# Shaping a helical minibinder against a halobacterial Fic protein

An isoleucine in a loop of the target, a Fic family protein from Halobacteria, lies between a proline and a leucine, offering a branched, greasy side chain amid backbone groups that can form hydrogen bonds. A 94-residue minibinder was modelled against this loop and the nearby helices. All structures and outcomes here came from computation, not from experiment.

Target sequence: MIENIREYIEESNKIEGVHEEQAVENSLAAWQYLQGKERLTHEVIRQAHLRIMERRQPDIAGEYRDCRVYVGGHVPPEPEQVKQLMTELLGAANRPETPVDALRWHVRFEKIHPFADGNGRVGRMLYWWHCRQIGVTPILFRAMDREGYYGLFRGGDASAD

Starting binder: METKEELRERQREKLKRLREMLKKMQEKLEKAKGDPKLAAEAKEIVDLLKRIINRAKQMMKKAKSKREMKMVLFVMDSYLSQMSDLIEKYEKKQ

Backbone model:
Amino acid sequence: MIENIREYIEESNKIEGVHEEQAVENSLAAWQYLQGKERLTHEVIRQAHLRIMERRQPDIAGEYRDCRVYVGGHVPPEPEQVKQLMTELLGAANRPETPVDALRWHVRFEKIHPFADGNGRVGRMLYWWHCRQIGVTPILFRAMDREGYYGLFRGGDASAD
Amino acid sequence: METKEELRERQREKLKRLREMLKKMQEKLEKAKGDPKLAAEAKEIVDLLKRIINRAKQMMKKAKSKREMKMVLFVMDSYLSQMSDLIEKYEKKQ
């Protein structure tokens, strides 16, 4: 399994079409920040996003979106609902225990889509963080496999299953 | 449209493939006893396969909806691909 966080970040960035070395360094800084955290909070997630995005998109970095967004032909929640939905997702009842649990959490995070941009990179980093907390080896989301990965977000609401 | 039983059968098939990889690597570990570095690498792969097989069984037990069963299949496919790559790299060192 993969143990190299840099390789994971490189592949995660490639999924978004991001190839520059500075973006890898920004994501590494976010990962380093997360390593000291025992649980995820709104502030922890916002600070991870800040580190990933602040150089490239300082106007949105570290802040939940205040605008409507459209993703993959569906409409994520209204901006006013983002904080409440994230509060529910962060609840103890949703803490992952298996790789599928971590993946389900990731899918729910992406469906909430709390940021104006950078949700994929933050979300995949939080997936790895969850895997490390529960002692499981994370799967590698590879750019070459992105069709299968995007398939996780198509169709019905994963949380409603 | 696949039924839950069809999805379960696909999960069982993937679990069987993981078990076959484990058996193969256990045989390679035994044959590597003359080379401590190679034996240590084989043992790491064996231990990893044991852990992911146990996790796969847990996920299969917990998955109740078709959506959850498909997520289990996705995770198992990823494990199969990554373990196949590790085994291939190990074999090239022999």

The binder's third helix lay across target V100, L103 and I139, while its second helix reached E97 to V100, I134 and V136. Each round mutated the current lead and was compared with it. Mutations always refer to the binder.

## The I139 loop and its surroundings

Round 1 tried I52L/D85F, a large predicted loss. I52, in helix 2, had no consistent target contact, whereas D85, in helix 3, formed a salt bridge with target R142. Phenylalanine cannot pair with that charge, but the variant could not be placed reliably, and neither mutation could be blamed alone.

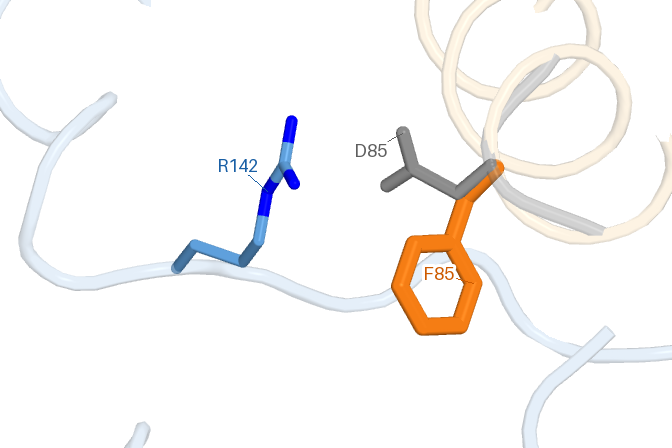
D85F near target R142, overlaid on the earlier design's pose, with the old side chain gray, the new one orange and target residues blue. Only one of the repeated predictions is pictured each time, with dashes for its possible hydrogen bonds; only those that persist from model to model count as bonds in the text.

Y79M, in round 2, brought a predicted loss. This helix 3 tyrosine had rested against target I139 and hydrogen-bonded to the backbone of T137. Methionine has neither ring nor hydroxyl, which may explain why the binder's placement became uncertain.

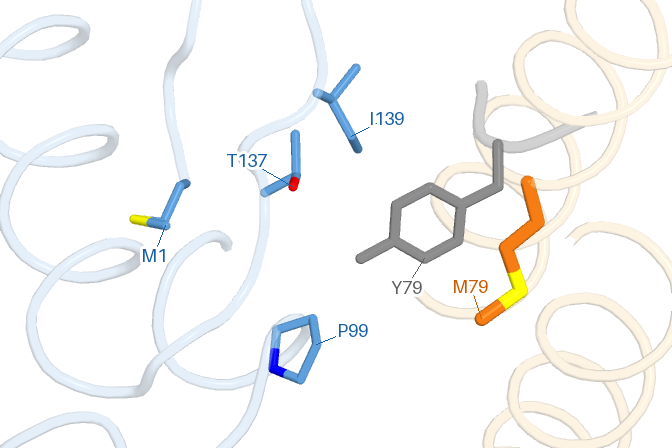
Y79M with target M1, P99, T137 and I139.

Round 3 made V72E, and the prediction was essentially unchanged. Both side chains lay against target V100 from helix 3, glutamate presumably using its hydrocarbon stem. The salt bridge from binder K62 to target E97 disappeared, and the starting design remained the lead.

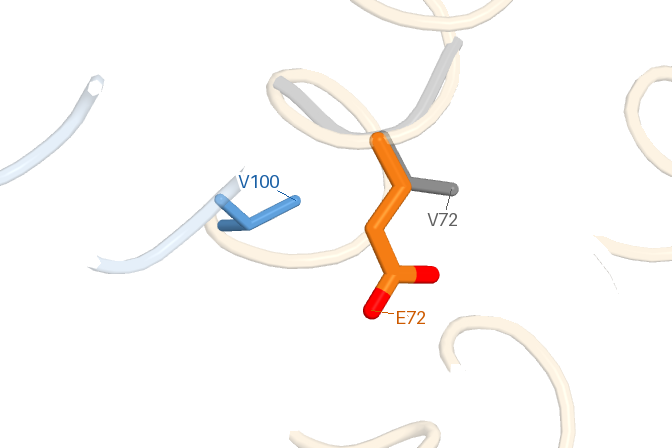
V72E beside target V100.

With Y79F, round 4 produced a large predicted loss. The ring that had met target I139 was kept and only the hydroxyl removed, yet no dependable pose emerged. Together with Y79M, this suggested that the hydrogen bond to the T137 backbone helped anchor the helix, though it left unexplained why phenylalanine fared worse than methionine.

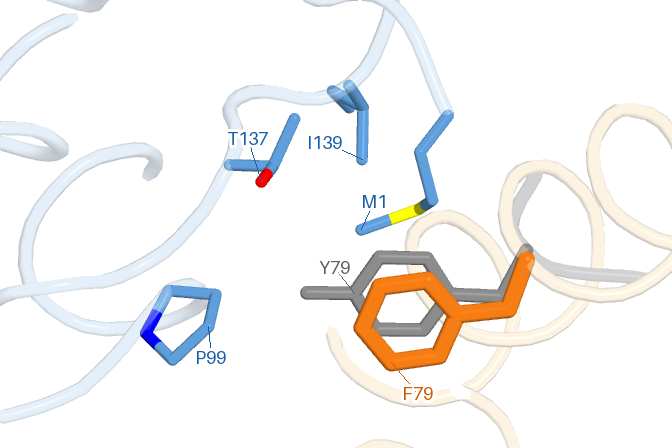
Y79F with target M1, P99, T137 and I139.

Round 5 introduced S81T for a predicted gain. The helix 3 serine had hydrogen-bonded to target R142, which threonine only grazed, while binder Q58 picked up a contact with target T98. The added methyl group may have subtly reseated the helix, but the contacts gave no clear reason. This variant became the current lead.

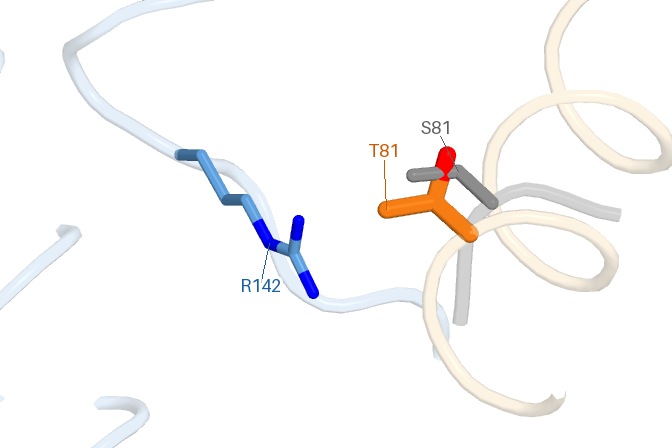
S81T beside target R142.

## Helix 3 across the target's helices

R67F gave a predicted loss in round 6. Near the start of helix 3, arginine had hydrogen-bonded to the backbone of target L152 and touched A158, despite lying close to the positive K111. Phenylalanine removed that repulsion and reached V107, but could not make the hydrogen bond. Helix 2 also lost its contacts from R55 to the I134 backbone, Q58 to T98 and K62 to E97.

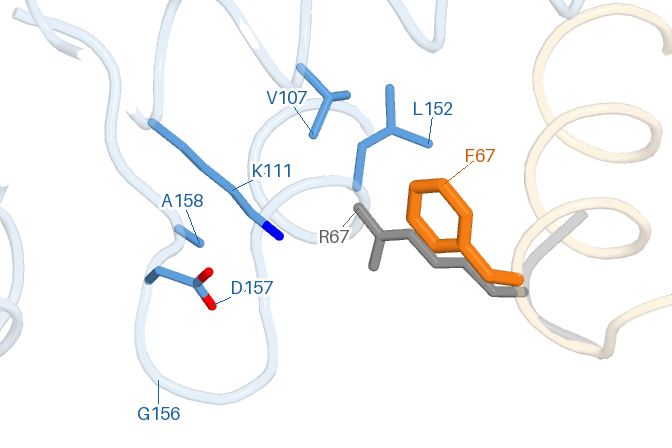
R67F with target V107, K111, L152 and G156 to A158.

A large predicted loss followed V75Y in round 7. Valine, in the middle of the helix 3 face, had lightly touched target P99, V100, L103 and I139. Such light contact can look like spare room, but tyrosine was probably too bulky for it, and the variant had no convincing placement.

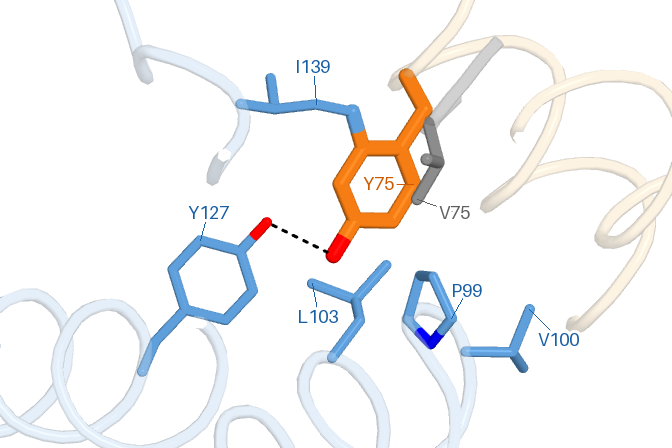
V75Y among target P99, V100, L103, Y127 and I139.

Round 8 combined M71Q/S78L, also a large predicted loss. In helix 3, M71 had leaned on target L103 and R104, and S78 on I139. With the pose now uncertain, either a polar amide against L103 or a crowded leucine against I139 could have been responsible.

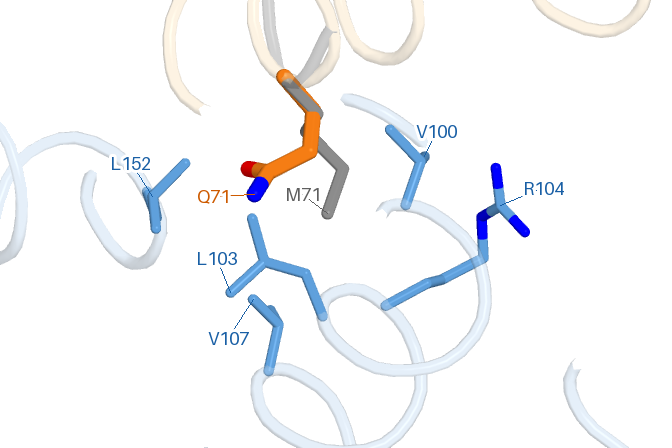
M71Q, overlaid on the earlier design's pose, with target V100, L103, R104, V107 and L152.

In round 9, S65N/R67I resulted in a predicted loss. S65, in the loop before helix 3, had brushed target D161, and asparagine found no lasting partner. Isoleucine merely skimmed G155 and gave up the hydrogen bond to L152. Binder M71 reached target V107, but Q58 left T98, and R55 and Y79 lost their bonds to the backbones of I134 and T137. Both replacements of R67 thus pointed toward a useful hydrogen bond, although S65N may have contributed here.

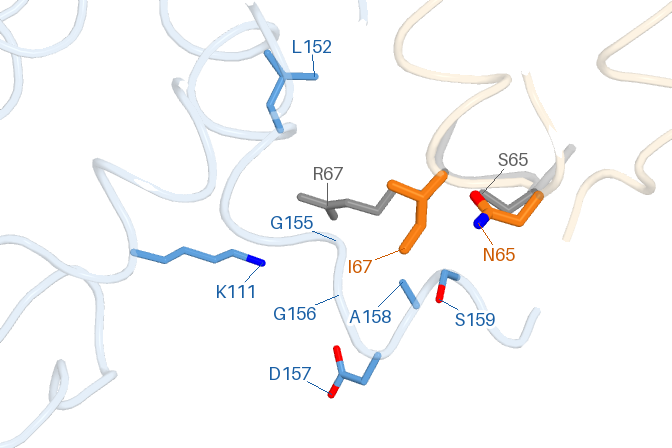
S65N/R67I with target K111, L152 and G155 to S159.

## The stretch from T137 to F141

Round 10 tested Q82N, and the predicted loss was large. In the current lead, this helix 3 glutamine lay along target I139 and L140 and hydrogen-bonded to the L140 backbone. Asparagine carries the same amide on a chain one carbon shorter, and it yielded no reliable pose. Reach therefore seemed to matter as well as chemistry.

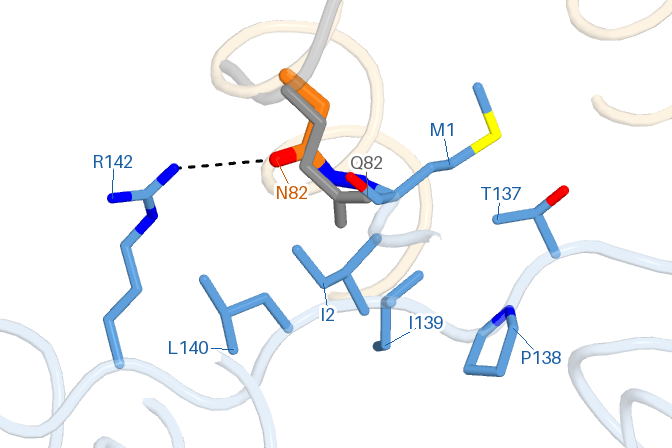
Q82N with target M1, I2, T137 to L140 and R142.

V72M/Y79L/Q82L led to a large predicted loss in round 11. Along helix 3, V72 had touched target V100, while Y79 and Q82 had bonded to the backbones of T137 and L140. Leucine side chains can make neither bond, and the binder's position became uncertain. This agreed with the single mutations at 79 and 82, while the effect of V72M stayed unknown.

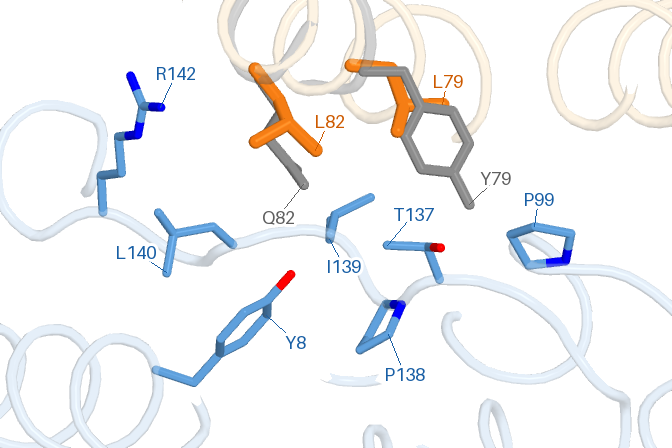
Y79L and Q82L, overlaid on the earlier design's pose, with target Y8, P99, T137 to L140 and R142.

Round 12 made F74L, at a predicted loss. The helix 3 phenylalanine had nestled among target L103, I139, F141, G148, Y149 and L152, whereas leucine only brushed I139 and L152. Binder M71 and V75 gained contacts with L152 and P99, but Y79 lost its hold on T137 and I139, and K62 its salt bridge. The pocket apparently needed the size and breadth of the ring.

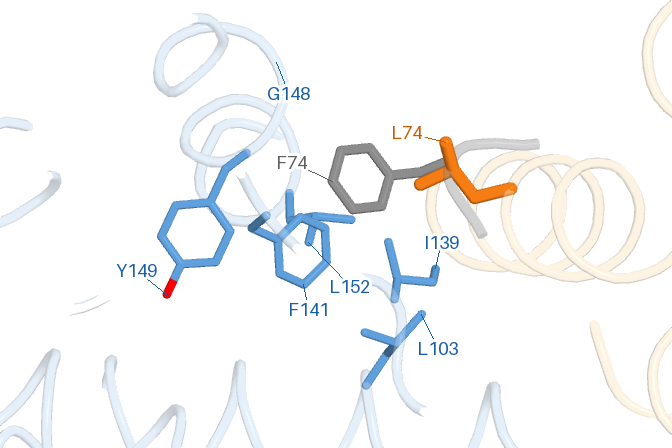
F74L among target L103, I139, F141, G148, Y149 and L152.

## R142 and the helix 2 face

D85Q registered a predicted loss in round 13. Glutamine still reached target R142, but through a neutral hydrogen bond in place of a salt bridge. With the rest of the lead unchanged, giving up the charge attraction was the likely cost.

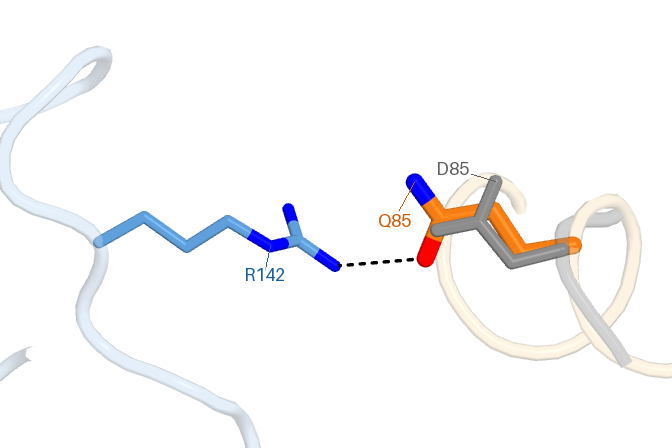
D85Q beside target R142.

Round 14 joined R55Y/M71L/D85M for a large predicted gain. In helix 2, R55 had touched target V136 and hydrogen-bonded to the backbones of E97 and I134. Tyrosine gave up those bonds and settled against P99 and V136, nonpolar partners well suited to a ring. L71 kept the contacts with L103 and R104 and added V100, which binder V75 also met more fully, while F74 drew away from G148.

M85 only grazed R142, so the salt bridge was dispensable in this combination. Better nonpolar contact may have outweighed its removal, but no mutation could be credited individually. All three entered the current lead.

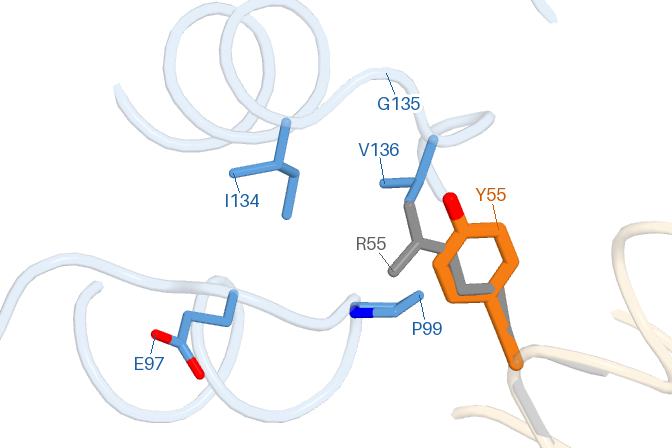
R55Y with target E97, P99 and I134 to V136.

The helix 2 pair Q58I/M59S earned a predicted gain in round 15. Isoleucine touched target T98 more lightly than glutamine had. Serine gave up methionine's contact with P99, kept V100 and hydrogen-bonded to T98. Binder Y55 gained contact with T98 and a bond to the I134 backbone, and E68 settled against R104, while the K62 bridge to E97 and the L71 contact with V100 were lost. A smaller residue at 59 may have let the helix sit closer, though the two mutations were not separated. Both were carried forward.

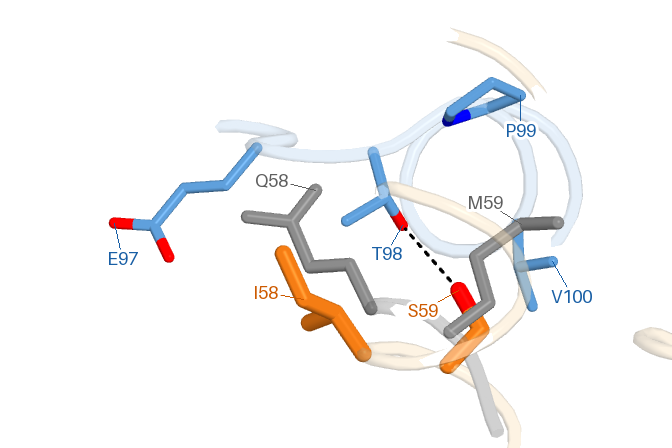
Q58I/M59S with target E97, T98, P99 and V100.

Round 16 tried R51K and returned a predicted gain. The helix 2 arginine had scarcely reached target G135, whereas lysine hydrogen-bonded to its backbone. Binder Y55 exchanged its hydrogen bond to I134 for close packing with that residue. Lysine's compact amino group plausibly suited the backbone carbonyl better, and the mutation was kept.

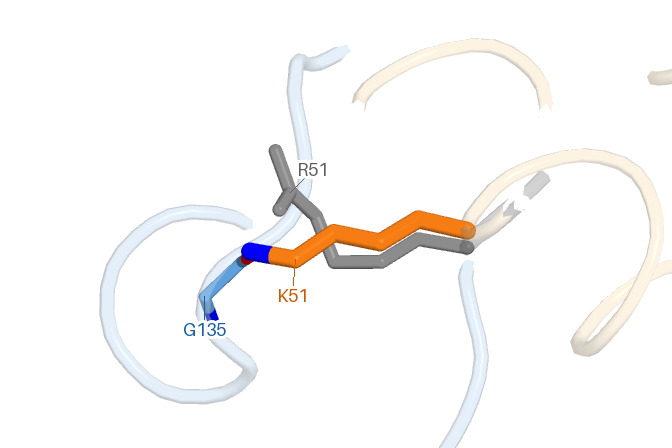
R51K beside target G135.

## The whole interface

The best design carried R51K/R55Y/Q58I/M59S/M71L/S81T/D85M. It showed a large predicted gain over the start, with a confidently modelled interface.

Final binder: METKEELRERQREKLKRLREMLKKMQEKLEKAKGDPKLAAEAKEIVDLLKKIINYAKISMKKAKSKREMKLVLFVMDSYLTQMSMLIEKYEKKQ

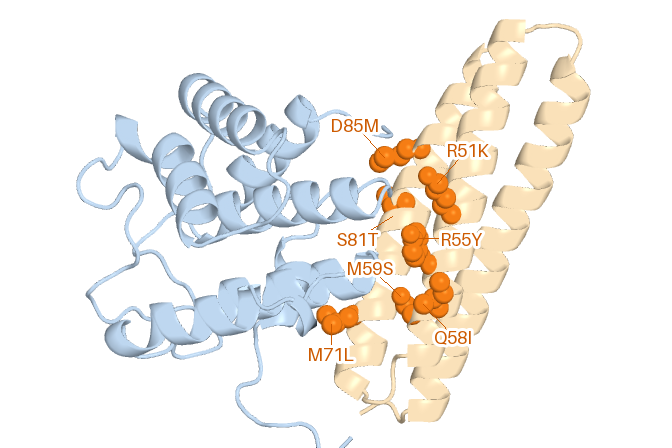
The final complex, with the target pale blue, the binder pale orange and side chains that differ from the start as orange spheres.

The predictions favored a closely fitted nonpolar center on helix 3: an aromatic F74 in the pocket lined by target L103, F141, Y149 and L152, and a compact V75 against V100, L103 and I139. Around it, they favored side chains able to hydrogen-bond to the target's backbone, with K51 reaching G135, R67 reaching L152, Y79 reaching T137, and Q82 reaching P138 and L140.

Threonine was preferred to serine at 81, beside target R142. Y55 over target P99 and V136, S59 at T98 and L71 against L103 were favored only as parts of combinations. Position 72 tolerated glutamate, and the charge at 85 was costly to remove alone but expendable alongside other changes.

The changes to avoid, according to the predictions, were shrinking F74, putting a bulky ring at 75, shortening Q82, removing the hydroxyl of Y79 and replacing R67 with a nonpolar side chain.